Client: Which surface of barstar, the barnase inhibitor, does this nanobody cover? Here are the sequences.

Barstar from Nocardioides: MSGLEALLDGLLAPGVHRLHPSYDVGGLRPVVEHAGWRWAHLDGWTRETKGEVLHGLGEVLGFPEHYGRNLDALADCLDDICDATVLVWEGWGAFAVTDEPTFAVVVEILRRRTGRKGAAAFSVLLTGAGLDLALPELD

Starting nanobody: QVQLVESGGGLVQAGDSLRLSCAASGRTLSTYAEGWFRQAPGKERERVASIRISDGRTDYADSVKGRFTISRDNAKRTLYLQMNTLKPEDTAVYYCAALFYGDGWYWGQGTQVTVSS

The predicted pose of the binder on its target:
């Protein structure tokens, strides 16, 4: 059983994880959706600023039109997610390398949402090269 | 300041190979990664391949895995993209790029690659 399968089956708690490089991102969507999770994919390779990342998150997670594209609005909209959701953030290193302090805040907001008891399951998978983070890896 | 100059683009037939080069000059410190991106008409710029400077780790777009190879000659400050088994879908402007800590991506002017069927 892979780490991703364990997460999707509820054997691992939702969280923010680095995805082991052996996973082929192009093949993940059917696996996620077959397990009953909503798939959200953020292509982050050219999203290097706070604004670009917040805009992209709103698009792929389906945030409402009034989403203010700021950190407080991000936290609020994440609280409203009502379906089990996997967010795959590909190319996260672009933002992390360019604006590390803001990246750290965004990751903490995501992490707090993944740990929210009583809410729909929410997990984040970081894929592609980036900073050496003290985050667990799914393999 | 950094300058990135691409070369090696052109018109080829499907199945052909091309080798792109990117010569870097100027700023040498704080580079996290270098890469090749491409942009077809009417589409957003997409990552093709990247190489992390610290350890040489490479990443490829799924659409080019097994056909394209990124490499770097540190002494010449030159980044390469070997493109084999080219397809019409590979037609795009190809950009060399460098990602700097705290500063973001810097882009070359681009080189056109056109693959006819």

Consultant: It covers the loop holding barstar's Trp45, Thr46 and Glu48, the helix bearing Val97, and the loop around Ala129 and Gly130. Numbering is sequential along each chain, without an antibody scheme. All structures and binding effects here are computed, and none is measured.

Client: What does Ser50Gly + Leu99Ile do to the nanobody?

Consultant: Predicted binding is sharply reduced. Originally, Ser50 in CDR2 rests against barstar's Trp45, and Leu99 in CDR3 against its Val97. The variant has no reliable placement, so lost packing from glycine or isoleucine's different branching is only a guess.

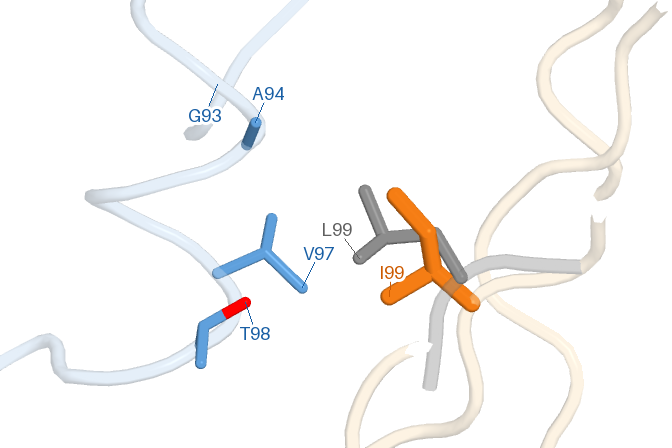
Leu99Ile near barstar's Ala94 and Val97, overlaid on the earlier pose, with old side chains gray, new ones orange and target residues blue. The close-ups each come from a single predicted structure, whose polar contacts are dashed; the description keeps to bonds found in a majority of the models.

Client: And Tyr32Phe + Ala33Met + Glu34Met, in CDR1?

Consultant: This is a better predicted binder and becomes the current lead. Phe32 stays against barstar's Val97 and Gly130, losing tyrosine's hydrogen bond to the Gly130 backbone. Met33 reaches Trp45 and Ala129, which alanine did not, while position 34 still makes no lasting contact. The nanobody's Arg57 also gains barstar's Pro21, and its Lys65 pairs with Asp24. Added hydrophobic packing may help, but no mutation is isolated.

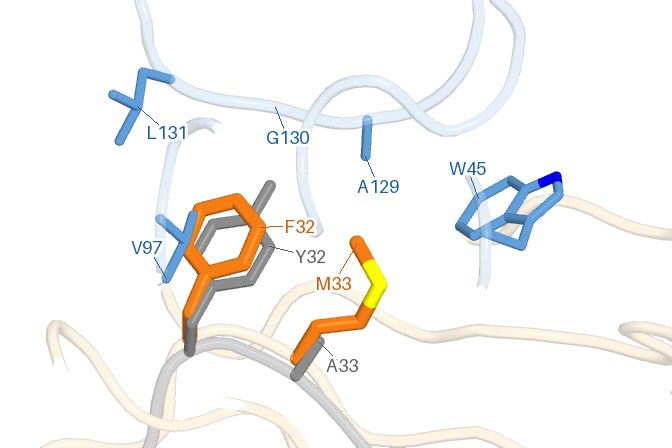
Tyr32Phe and Ala33Met beside barstar's Trp45, Val97, Ala129 and Gly130.

Client: What about Ser50Arg + Arg52Tyr?

Consultant: The calculation strongly disfavors it. In the current lead, Ser50 grazes barstar's Trp45, while CDR2's Arg52 touches Ala129, hydrogen-bonds to the Gly130 backbone and forms a salt bridge with Asp132. The variant binds in another pose, with Arg50 at Thr46 and Glu48, and Tyr52 at Trp45. Those contacts apparently cannot make up for the original fit.

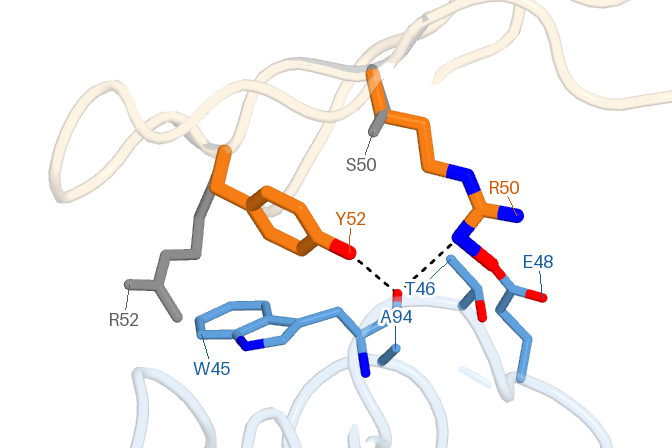
Ser50Arg + Arg52Tyr near barstar's Trp45, Thr46 and Glu48, with the old binder overlaid on the new pose.

Client: How does Asp59Phe + Leu99Phe + Gly102Phe fare?

Consultant: It is expected to be a much weaker binder, with no dependable pose. Asp59 in CDR2 skims barstar's Gly128 and Ala129. Leu99 lies against Val97, and Gly102 hydrogen-bonds to that residue, backbone to backbone. Bulky rings may crowd this close approach.

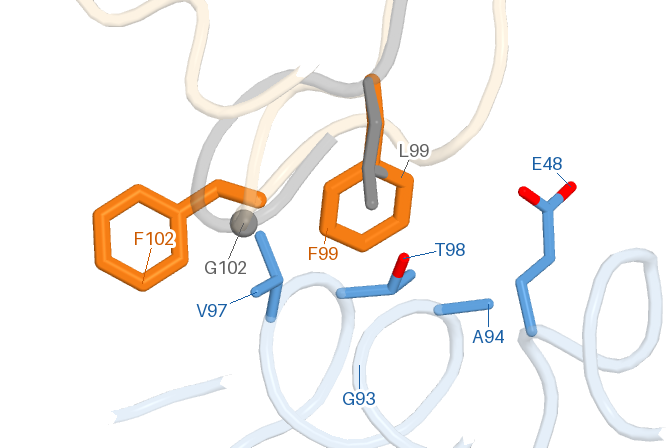
Leu99Phe and Gly102Phe near barstar's Ala94, Val97 and Thr98, overlaid on the earlier pose.

Client: And Arg52Tyr + Leu99Glu + Gly102Ile?

Consultant: Predicted binding drops steeply, and the placement is uncertain. Besides removing Arg52's links to barstar's Gly130 loop, it puts a charge where leucine meets the nonpolar Val97, and a branched side chain where glycine approaches the helix. Any of these could matter.

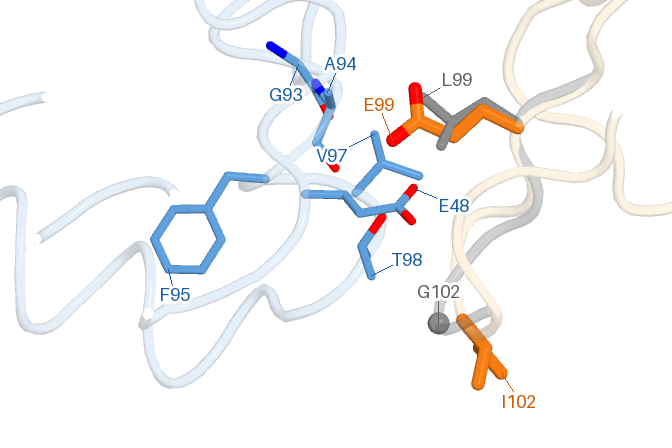
Leu99Glu and Gly102Ile near barstar's Ala94, Val97 and Thr98, overlaid on the earlier pose.

Client: What happens with Phe32Tyr + Arg57Ser?

Consultant: It is a poorer predicted binder. Tyr32 regains its hydrogen bond to barstar's Gly130, but Ser57 in CDR2 loses arginine's packing on Pro21 and Ala129. The nanobody's Arg52 also lets go of Ala129, Gly130 and Asp132. Serine is probably too short to cover this patch.

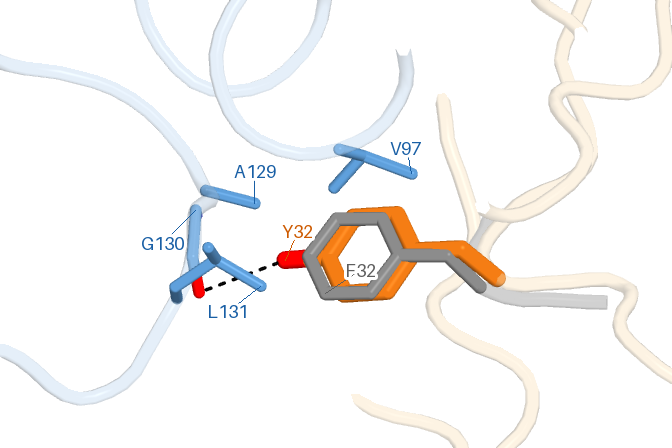
Phe32Tyr beside barstar's Val97, Ala129 and Gly130.

Client: And Phe32Tyr + Met33Ala + Arg57Ser?

Consultant: This too is disfavored by the calculation. The Tyr32 hydrogen bond returns, but Ala33 no longer reaches barstar's Trp45 and Ala129, and Ser57 is again out of contact. The nanobody's Asp59 gains Trp45, while Arg52 loses Asp132. The restored bond does not seem to offset the losses.

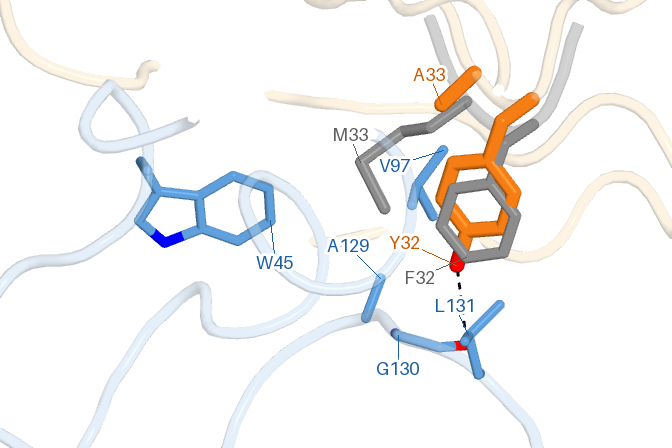
Phe32Tyr and Met33Ala near barstar's Trp45, Val97 and Gly130.

Client: What of Phe32Leu + Arg57Tyr + Leu99Asp?

Consultant: The calculation is heavily against it and settles on no pose. Phe32 and Leu99 both cover barstar's Val97, which a smaller leucine and a charged aspartate may do poorly. Arg57's packing on Pro21 and Ala129 is at stake too.

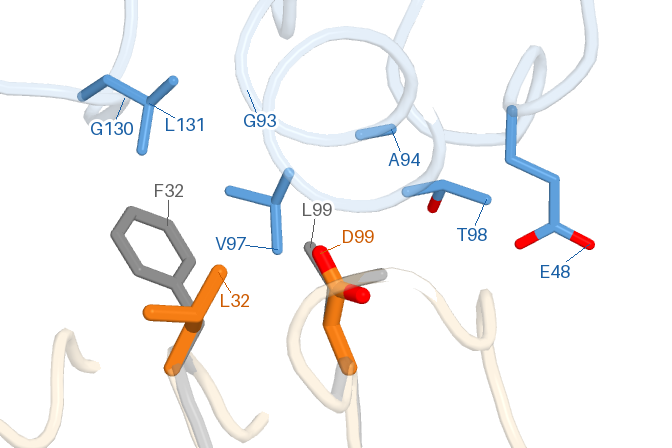
Phe32Leu and Leu99Asp near barstar's Val97 and Gly130, overlaid on the earlier pose.

Client: Suppose CDR3 takes Phe100Tyr + Trp105Gln?

Consultant: Expect a far weaker binder, with no trustworthy model of the complex. Phe100 only brushes barstar's Val97, whereas Trp105 hydrogen-bonds to the Trp45 backbone, lies against Glu48 and bonds to it through its own backbone. Losing the indole is the likelier cause.

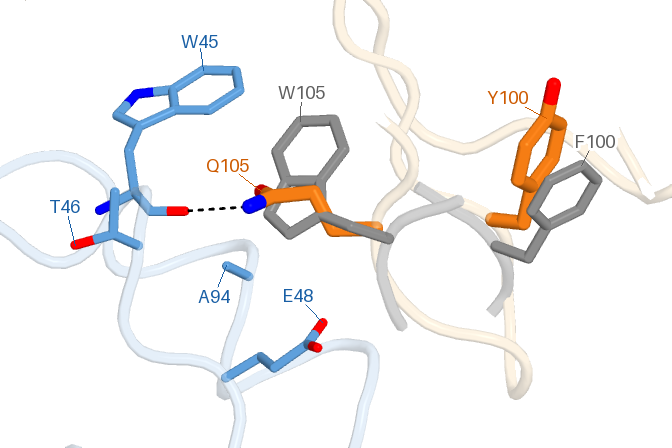
Phe100Tyr + Trp105Gln with barstar's Trp45, Thr46 and Glu48.

Client: How about Arg52Ala + Phe100Val?

Consultant: Predicted binding is improved, and this is now the current lead. Ala52 gives up arginine's bonds to barstar's Gly130 and Asp132 and just grazes Ala129. Val100, like phenylalanine, hardly touches Val97. The nanobody's Phe32 gains Ala129 and Arg57 gains Gly128, though Met33 loses Ala129. Trimming may let that loop settle closer, but the mutations' shares are unknown.

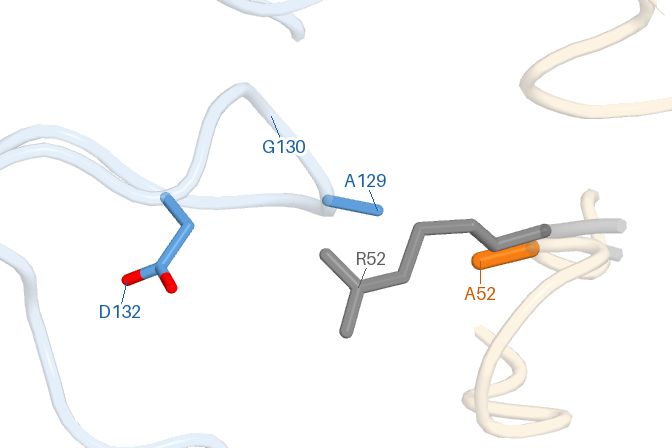
Arg52Ala beside barstar's Ala129, Gly130 and Asp132.

Client: And Val100Phe + Tyr101Leu + Trp105Met?

Consultant: That is a much poorer predicted binder, lacking a credible pose. Earlier leads tolerate Phe100, so suspicion falls on the others. Tyr101's ring rests on barstar's Val97, and methionine cannot replace Trp105's side-chain hydrogen bond to the Trp45 backbone.

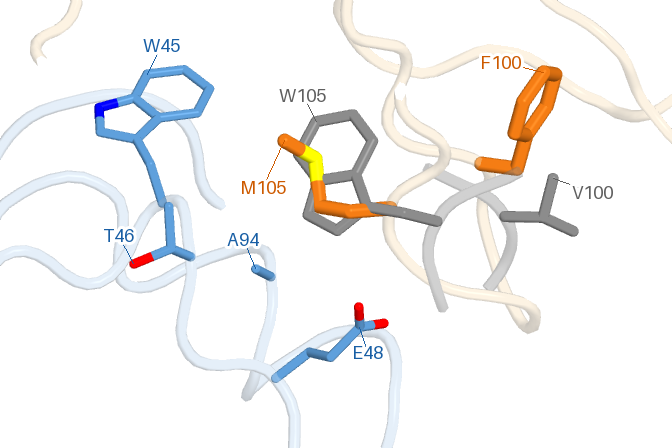
Val100Phe and Trp105Met with barstar's Trp45, Thr46 and Glu48.

Client: What comes of Ala52Gly + Asp59Pro + Gly104Ala?

Consultant: Predicted binding falls greatly, and no pose is convincing. The old contacts are too light to explain it: Ala52 and Asp59 skim barstar's Ala129 loop, and Gly104 skims Glu48 and Thr98. Changes involving glycine and proline might distort the nanobody's backbone.

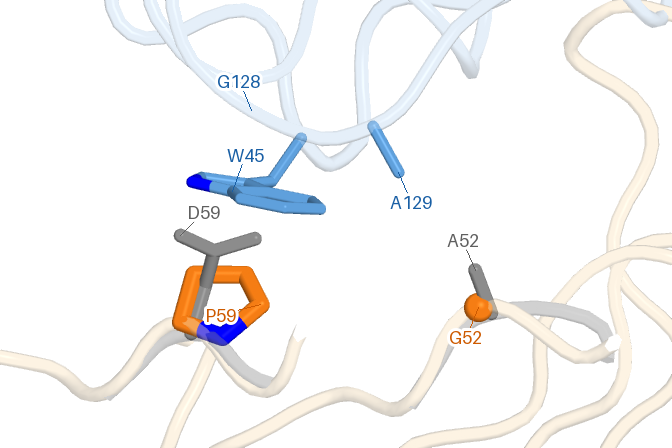
Ala52Gly and Asp59Pro near barstar's Trp45, Gly128 and Ala129, overlaid on the earlier pose.

Client: And Arg57Lys + Tyr101Lys?

Consultant: It is strongly disfavored in the prediction. Lys57 loses arginine's hold on barstar's Pro21, Gly128 and Ala129, and Lys101 merely brushes Val97 and Glu100. The nanobody's Phe32 also loses Ala129, and Ser50 loses Trp45. Positive charge alone seems insufficient at 57, where arginine's flat guanidinium may pack better.

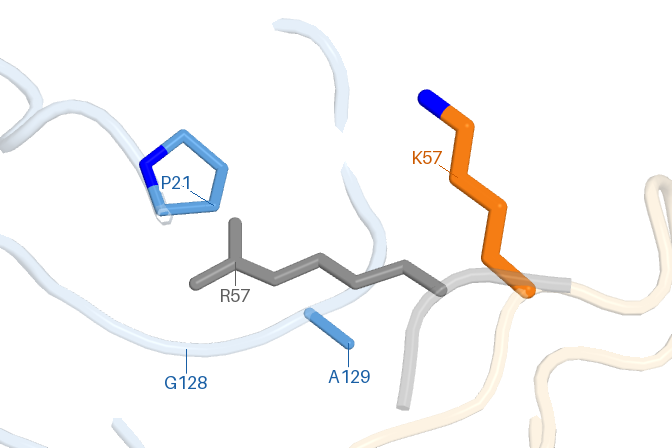
Arg57Lys beside barstar's Pro21, Gly128 and Ala129.

Client: What does Leu29Asp + Thr31Val + Asp103Gln do?

Consultant: It is expected to be a stronger binder, and takes over as the current lead. CDR1 positions 29 and 31 make no lasting contact before or after. Asp103 in CDR3 grazes barstar's Glu48 and Thr98, and Gln103 only Thr98. Removing a negative charge near Glu48 could help, but the contacts do not establish why.

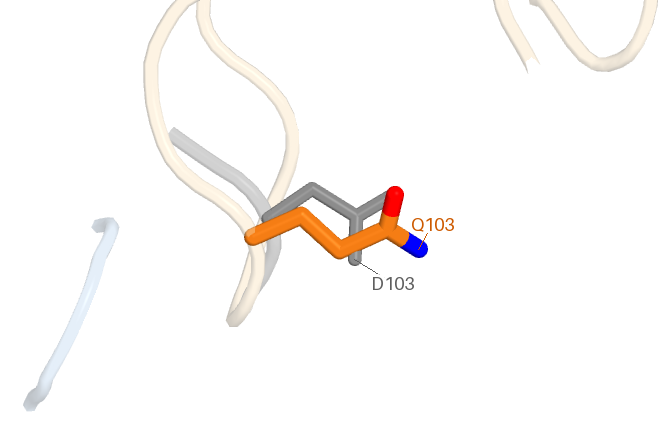
Asp103Gln, with no barstar residue close enough to draw.

Client: And Leu99Ile + Tyr101Asp + Gly104Leu?

Consultant: Predicted binding is greatly reduced, with no secure placement. Leu99 now lies against barstar's Ala94 and Val97, and Tyr101 against Val97. Aspartate offers that nonpolar patch little, and leucine at 104 may crowd Glu48 and Thr98.

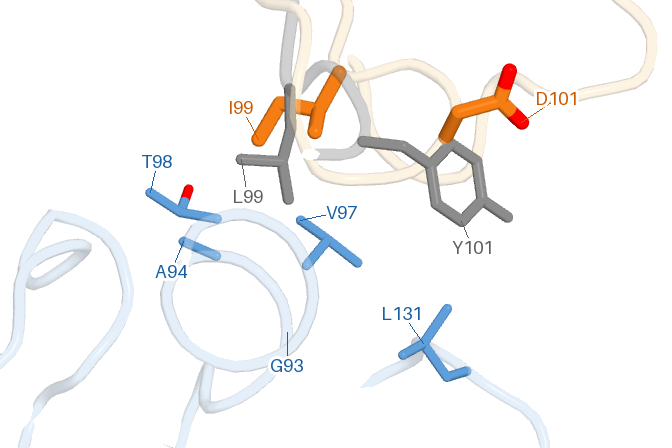
Leu99Ile and Tyr101Asp near barstar's Ala94, Val97 and Thr98.

Client: Which design comes out best?

Consultant: The one carrying Leu29Asp + Thr31Val + Tyr32Phe + Ala33Met + Glu34Met + Arg52Ala + Phe100Val + Asp103Gln. It is a far better predicted binder than the start, with a confidently modelled interface.

Its sequence: QVQLVESGGGLVQAGDSLRLSCAASGRTDSVFMMGWFRQAPGKERERVASIAISDGRTDYADSVKGRFTISRDNAKRTLYLQMNTLKPEDTAVYYCAALVYGQGWYWGQGTQVTVSS

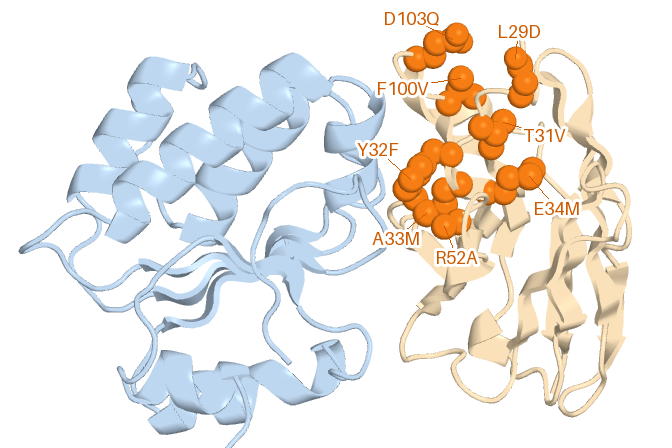
The final complex, with barstar pale blue, the nanobody pale orange and side chains differing from the start as orange spheres.

Client: So what does barstar want from a binder?

Consultant: The predictions favor hydrophobic cover for barstar's Val97 from the nanobody's Phe32, Leu99 and Tyr101, with Gly102 bonding to its backbone. Around barstar's Trp45, they favor Met33, Phe37, Arg47 and a small Ser50, plus Trp105 as a hydrogen-bond donor. Arg57 spans the target's Pro21, Gly128 and Ala129, while Arg47 and Lys65 pair with its Glu90 and Asp24. Position 52 can be as small as alanine.

They disfavor variants that put charge at 99 or 101, add bulk at 50, 102 or 104, or replace Arg57, Leu99 or Trp105. Since every variant combines mutations, each single-position preference remains an inference.